Engineer: The target is a CopG family transcriptional regulator from Deinococcus, possibly just one domain. Its site spans helices and loops, mixing hydrophobic and acidic residues.

Target sequence: MTQVKFGRHLHEKPPFEINDLTFSGLPLSLAEERRLATSGEGETEADLMNAVLDALAEVLNARAQGRHVDAGWLTENLAPADVEGILDYLRTGTAS

Starting nanobody: EVQLVESGGGLVQAGGSLRLSCVASGISLSSFPMAWYRQPPGNERDWVATINTFGTNYADSVKGRFTVSRDNAKNTLYLQMNSLEPEDTATYYCWDVLYNIWGQGTLVTVSS

The two are predicted to dock like this:
């Protein structure tokens, strides 16, 4: 009989690539989900967009097996649908 | 194609209420922060509210009067506006942060 276990690492998916960079498939933590949330308090739309991209870069860099990325690189290398796909891949369970 | 379409605007007297809707197609609203902005006549677009996975945030000028909610089954974002004031007169827009897209806007006019 196996014990019932919990933990993000138990749900780790295969590594994935963005262009020539490889990232681990470790699911998003609750802290990372919170980081991805942004506040638009008194901020321009440009500021809110940058906050989202900075948060995504942090999540990706926590998984980077090579060099790190930043918001500028993400803007050049990802379409919006790619961002959705990456986040869906990294989520434990379905977020709707 | 990805679209946001606002509706529910109109003429209302001060103290009244309106509920705005923003229907999305081509994307799921449940994934990312979305926001309501408004543009008063002759002015720049102002932030009104943001909704994300963990909750909502509001501009000080609307706290306690406006409520953002979302219906994932209908792929619709709502803005419930209560205790409306003439200063709330504006074209209201929903905005998807990730896709950087805006709806066409819906006009709210609050008469004194």
């Amino acid at each position: 009989m196996t014990q019932v276990k919990f933990g993000r690492h138990l749900h780790e998916k295969p590594p994935f690539e963005i262009n020539d960079l490889t990232f681990s498939g470790l699911p998003l933590s609750l802290a990372e989900e919170r980081r991805l949330a942004t506040s638009g308090e008194g901020e321009t739309e440009a500021d809110l967009m940058n906050a989202v991209l900075d948060a995504l870069a942090e999540v990706l860099n926590a998984r980077a097996q090579g060099r790190h990325v930043d918001a500028g690189w993400l803007t050049e290398n990802l379409a919006p649908a790619d961002v959705e796909g990456i986040l869906d891949y990294l989520r434990t369970g379905t977020a709707s | 194609e990805v679209q946001l379409v606002e509706s529910g605007g109109g003429l209302v007297q001060a103290g009244g209420s309106l509920r705005l809707s923003c229907v999305a197609s081509g994307i799921s609203l449940s994934s990312f922060p979305m926001a309501w902005y408004r543009q008063p006549p002759g002015n720049e677009r102002d932030w009104v509210a943001t909704i994300n996975t963990f909750g909502t945030n509001y501009a000080d000028s609307v706290k306690g009067r406006f409520t953002v909610s979302r219906d994932n089954a209908k792929n619709t974002l709502y803005l419930q506006m209560n205790s409306l004031e003439p200063e709330d007169t504006a074209t209201y827009y929903c905005w998807d942060v990730l896709y950087n897209i805006w709806g066409q806007g819906t006009l709210v006019t609050v008469s004194s």

Analyst: Every structure and binding effect here is computed, not measured. Numbering runs sequentially along each chain, and all mutations are in the binder.

Engineer: N57 in CDR2 touches target E41, and L98 in CDR3 rests on target P80, V83 and E84. N57→H with L98→R: keep or toss?

Analyst: Toss; predicted binding worsens. No reliable pose emerges, but arginine may suit the nonpolar P80 and V83 poorly.

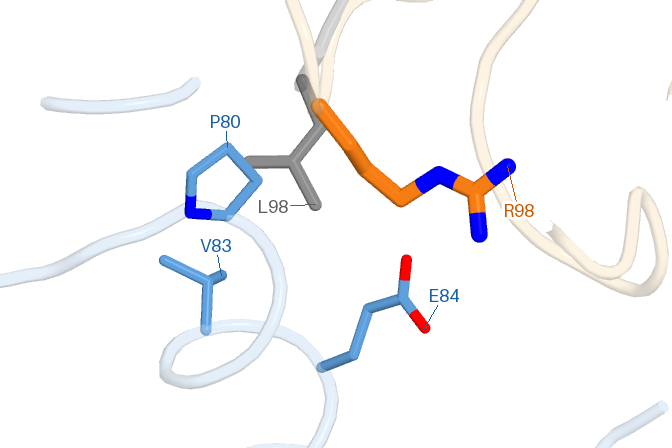
L98→R overlaid on the earlier pose near target P80, V83 and E84, with the old side chain gray, the new orange and the target blue. Here and below, any dashes link polar atoms that lie close in one sampled model; the description keeps to bonds found in a majority of the models.

Engineer: Binder N52 touches target A37 and hydrogen-bonds to the T38 backbone. Does binding rise after N52→S plus N57→K, beside target E41?

Analyst: No, predicted binding stays about flat, so the starting design remains the incumbent. S52 bonds to the target's A37 backbone, and K57 forms a salt bridge with E41. Exposed salt bridges often barely repay the cost of shedding water, which may apply here.

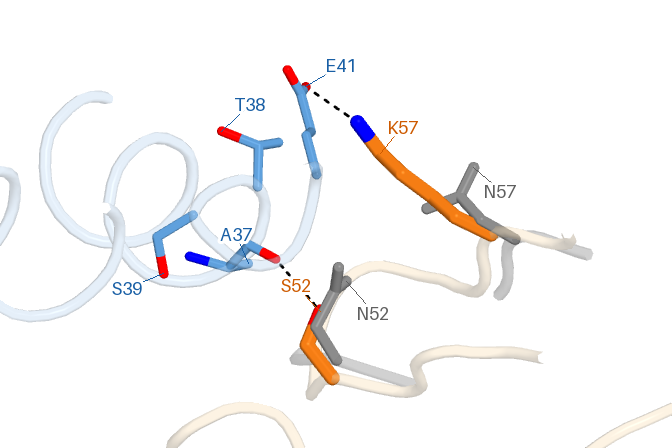
N52→S and N57→K with target A37, T38, S39 and E41.

Engineer: F32 in CDR1 contacts target V83 and L87, while F54 in CDR2 lies against target E33, R34 and A37. Would F32→N with F54→L compromise the hold?

Analyst: Yes, the predictions suggest so. The pose is uncertain, but removing both rings plausibly leaves less hydrophobic surface buried.

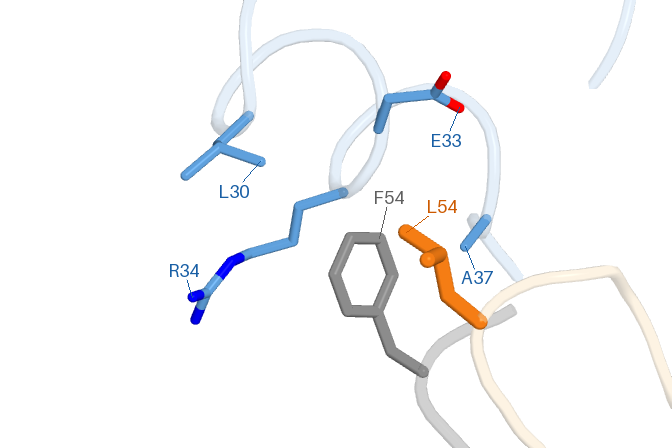
F54→L with target L30, E33, R34 and A37.

Engineer: Y58 in CDR2 has no stable contact; Y99 in CDR3 touches target P80 and hydrogen-bonds to E84. Is Y58→T with Y99→R a downgrade?

Analyst: Yes, a predicted downgrade. Without a dependable pose the cause is unclear, but placing a positive charge near an acid guarantees nothing.

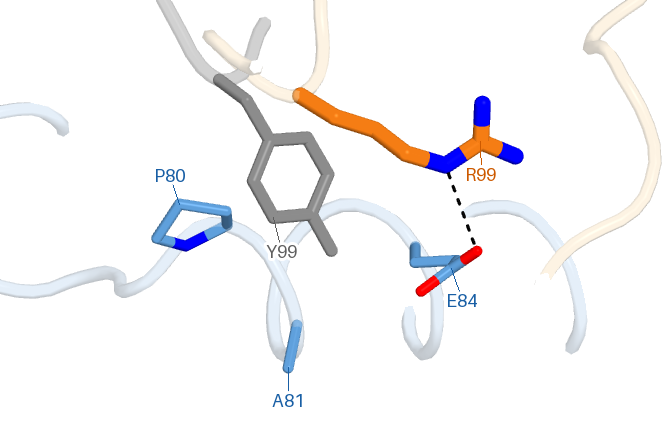
Y99→R with target P80, A81 and E84.

Engineer: In CDR2, T50 hydrogen-bonds to the target's G40 backbone, and T53 has no consistent partner. Are T50→Y and T53→R together enhancing, neutral or detrimental?

Analyst: Enhancing for predicted affinity, so this variant becomes the incumbent. Y50 hydrogen-bonds to target S39 and reaches G40, L48 and V52. R53 forms salt bridges with target E84 and D88, though it sits near the positive R91. Binder F54 gains target L28 and L36, while binder F32 leaves V83 and L87. Both hydrophobic filling and charge pairing could contribute.

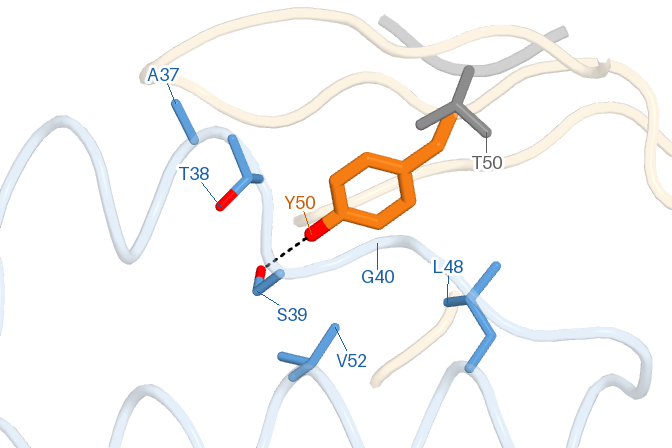
T50→Y with target S39, G40, L48 and V52.

Engineer: W95 in CDR3 lies on target E45, L48 and M49, and binder Y50 shares L48. What would you expect from Y50→D with W95→Y?

Analyst: Weaker binding is expected. D50 keeps the bond to target S39 but loses L48 and V52, and Y95 retains only E45. The pose shifts, and binder R53 loses both salt bridges. Uncovering the hydrophobic patch probably matters more than preserving one hydrogen bond.

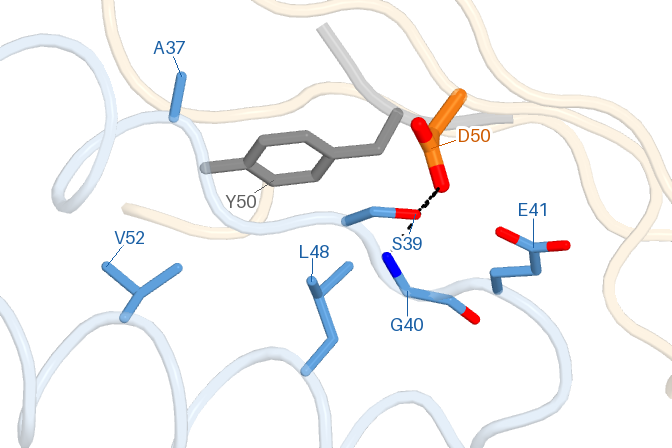
Y50→D with target S39, G40, L48 and V52.

Engineer: Binder F32 now touches target P80 and E84, while Y50 spans target S39, G40, L48 and V52. F32→W with Y50→T: keep or toss?

Analyst: Toss; modelled binding worsens. W32 reaches target L36, V52 and L87, but T50 contacts only G40, and binder R53 loses its E84 bridge. The bigger ring apparently cannot make up for the missing tyrosine.

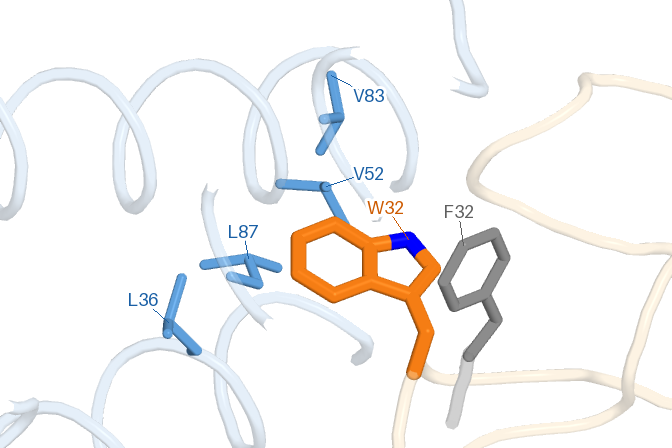
F32→W with target L36, V52, V83 and L87, the old binder overlaid on the new pose.

Engineer: S31 in CDR1 hydrogen-bonds to target E84, and T56 in CDR2 makes no lasting contact. Does binding rise after S31→K with T56→F?

Analyst: Yes, predicted binding rises, and both mutations carry forward. K31 lies against target E84 and forms a salt bridge with D88, while F56 only grazes target A37 and T38. That points toward the lysine, though this variant cannot separate them.

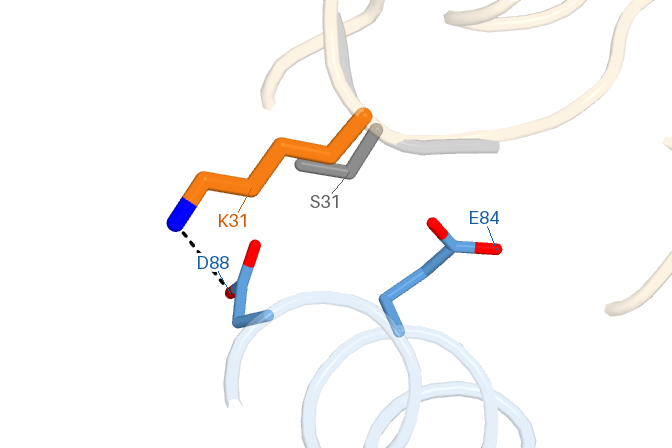
S31→K with target E84 and D88.

Engineer: Binder L98 covers target P80 and V83, and Y99 also meets P80. Would L98→Q with Y99→Q compromise the hold?

Analyst: Yes, the computed hold loosens. The binder adopts a different pose, with neither glutamine consistently touching the target. Flexible polar side chains are probably poor covers for that nonpolar surface.

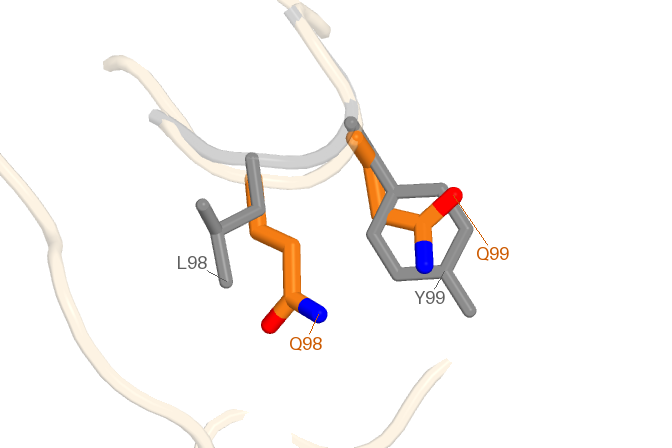
L98→Q and Y99→Q, the old binder overlaid on the new pose.

Engineer: Binder K31 pairs with target D88, and Y50 contacts target G40, L48 and V52. Is K31→W with Y50→T a downgrade from the incumbent?

Analyst: Yes, a large predicted downgrade. In a shifted pose, W31 touches target L28, L87 and R91 and hydrogen-bonds to D88, while T50 merely brushes G40. Losing both the salt bridge and the tyrosine's packing likely outweighs the new contacts.

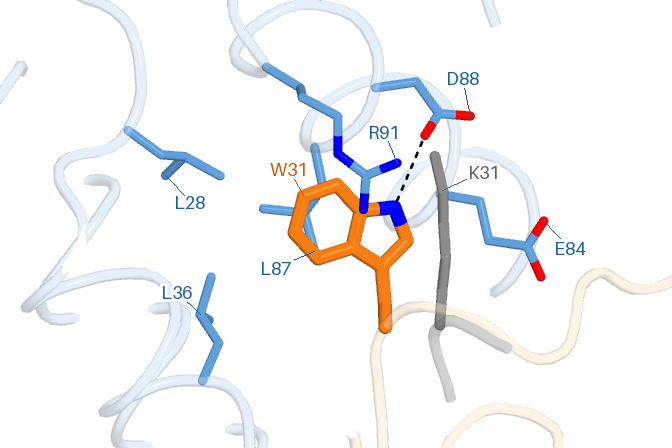
K31→W with target L28, L87, D88 and R91, the old binder overlaid on the new pose.

Engineer: In CDR1, F32 sits on target P80, A81 and E84, and P33 hardly reaches E84. How would you classify F32→H with P33→F?

Analyst: Strongly enhancing for predicted affinity; this is the new incumbent. H32 hydrogen-bonds to target E84, and F33 settles against target V52, V83 and L87. Binder Y50 regains its S39 bond, although R53 loses its E84 bridge. The pair seems to divide the work well, with a polar residue facing the acid and a ring facing the hydrophobic patch.

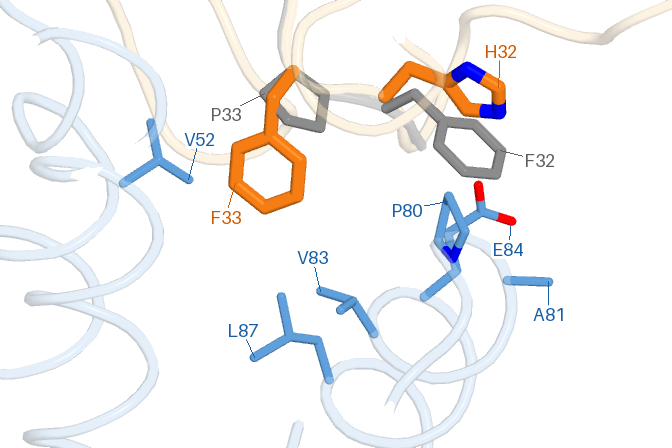
F32→H and P33→F with target V52, V83, E84 and L87.

Engineer: With binder H32 bonded to target E84, and W95 on target E45, L48 and M49, what should H32→N with W95→H do?

Analyst: Weaken binding, by prediction. N32 scarcely meets E84, and H95 only skims E45. Binder Y37 also loses target E45, and binder W47 and Y50 lose L48, suggesting that the tryptophan supports its neighbours' packing too.

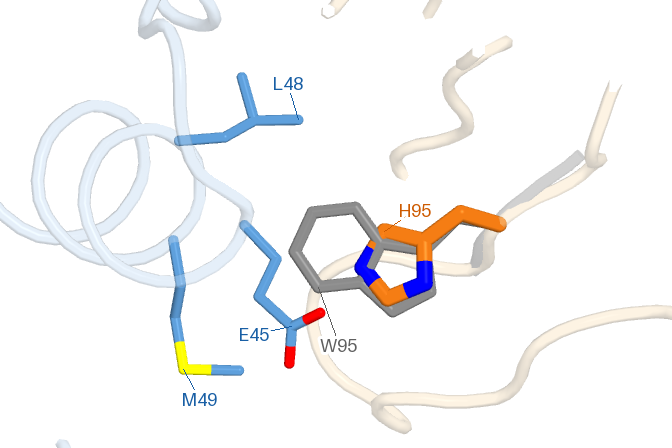
W95→H with target E45, L48 and M49.

Engineer: Binder K31 bridges to target D88; Y50 bonds to target S39 and touches G40, L48 and V52. K31→N with Y50→W: keep or toss?

Analyst: Toss; predicted binding worsens sharply. N31 has no stable partner. W50 contacts target T38, S39, G40 and L48, but lacks the hydrogen bond and misses V52. Lost charge pairing and an ill-fitting ring may both contribute.

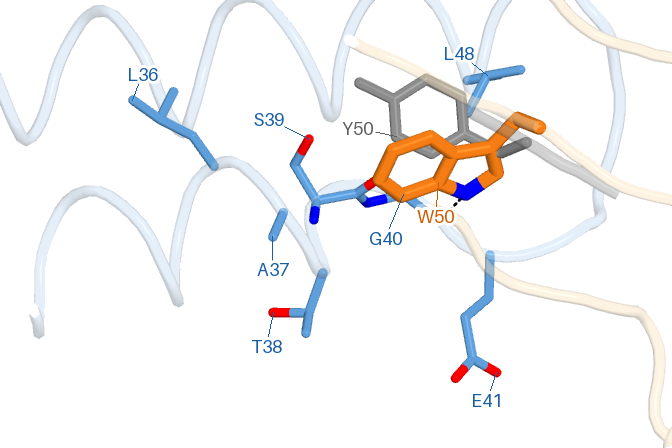
Y50→W with target T38, S39, G40 and L48.

Engineer: Binder N57 now touches target T38, and Y99 meets target P80 and hydrogen-bonds to E84. Does binding rise after N57→H with Y99→F?

Analyst: No, it is predicted to fall. H57 adds target E41, while F99 touches P80 and A81 but loses E84. Binder F33 also loses target V83, and F56 its backbone bond to target A37. The missing hydroxyl is a plausible cause, though the histidine may share responsibility.

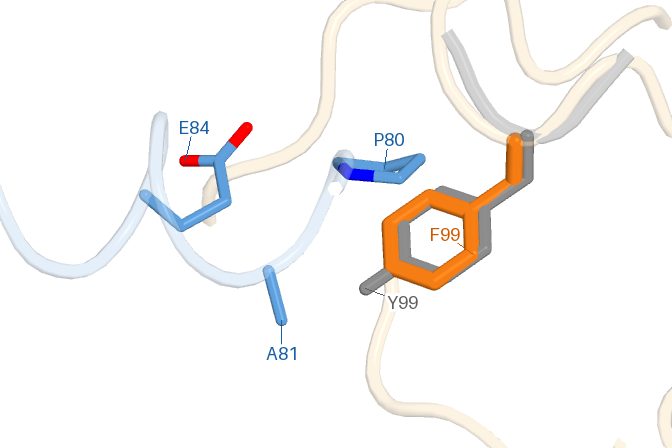
Y99→F with target P80, A81 and E84.

Engineer: Binder F33 covers target V52, V83 and L87, and L98 covers P80 and V83. Would F33→I with L98→K compromise the hold?

Analyst: Yes, severely, according to the prediction. No trustworthy pose shows why, but shrinking one hydrophobic side chain and charging another could undermine packing around target V83.

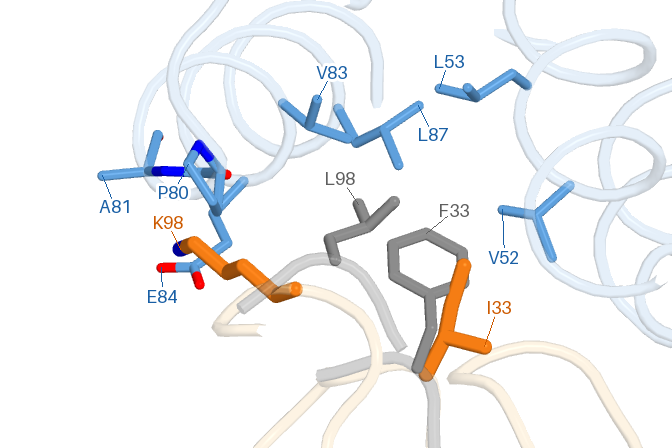
F33→I and L98→K overlaid on the earlier pose near target V52, P80, V83 and L87.

Engineer: Binder R53 bonds to the target's E84 backbone and bridges to D88, close to R91. Binder F56 shares a backbone hydrogen bond with target A37. Is R53→D with F56→T a downgrade?

Analyst: No, essentially a lateral move in predicted binding, so the incumbent stays. D53 forms a salt bridge and a backbone hydrogen bond with target R91, while T56 lightly touches A37 and T38. With both charges nearby on the target, position 53 seems able to swap partners.

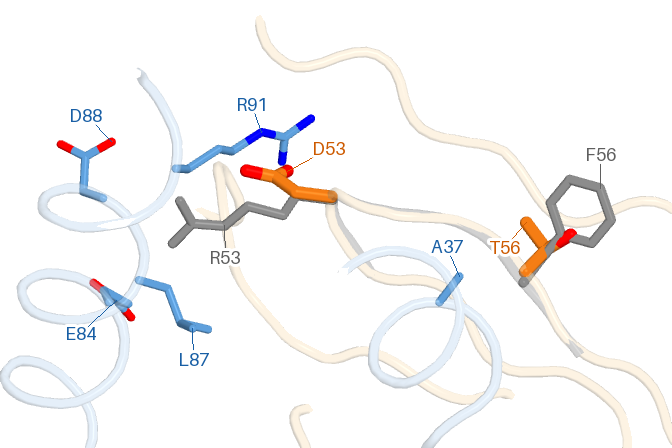
R53→D and F56→T with target A37, E84, D88 and R91.

Engineer: Which design is best overall?

Analyst: The one carrying S31→K, F32→H, P33→F, T50→Y, T53→R and T56→F. Its predicted binding is far better than the starting design's, and its interface is confidently modelled.

Final sequence: EVQLVESGGGLVQAGGSLRLSCVASGISLSKHFMAWYRQPPGNERDWVAYINRFGFNYADSVKGRFTVSRDNAKNTLYLQMNSLEPEDTATYYCWDVLYNIWGQGTLVTVSS

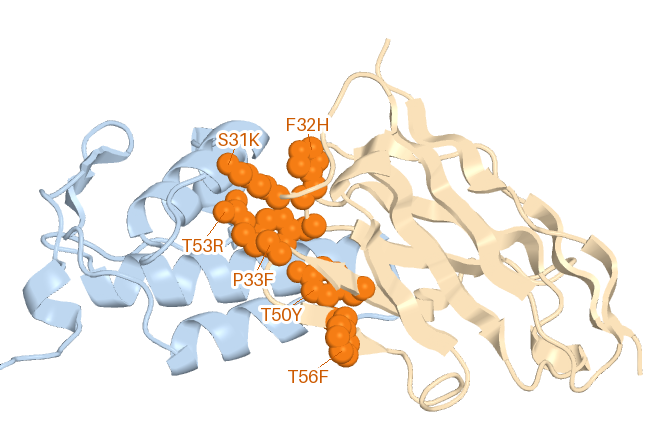
The final complex, with the target pale blue, the binder pale orange and the mutated side chains as orange spheres.

Engineer: What does this target want from a binder?

Analyst: The predictions favor hydrophobic coverage edged with polar partners, although paired mutations leave individual contributions uncertain. At the centre, they favor binder F33 on target V52, V83 and L87; W95 on target L48 and M49; and L98 on target P80 and V83. Binder position 50 appears to suit tyrosine, which reaches target L48 and V52 while bonding to S39. Binder F54 extends the coverage to target L28 and L36.

Around that core, they favor a positive residue at binder position 31 for target D88, and hydrogen-bond donors at 32 and 99 for target E84. Binder positions 52, 53, 56 and 57 look more tolerant. The predictions argue against charged or polar replacements for L98, smaller side chains at 33 or 95, and replacing either Y50 or Y99, even with another aromatic.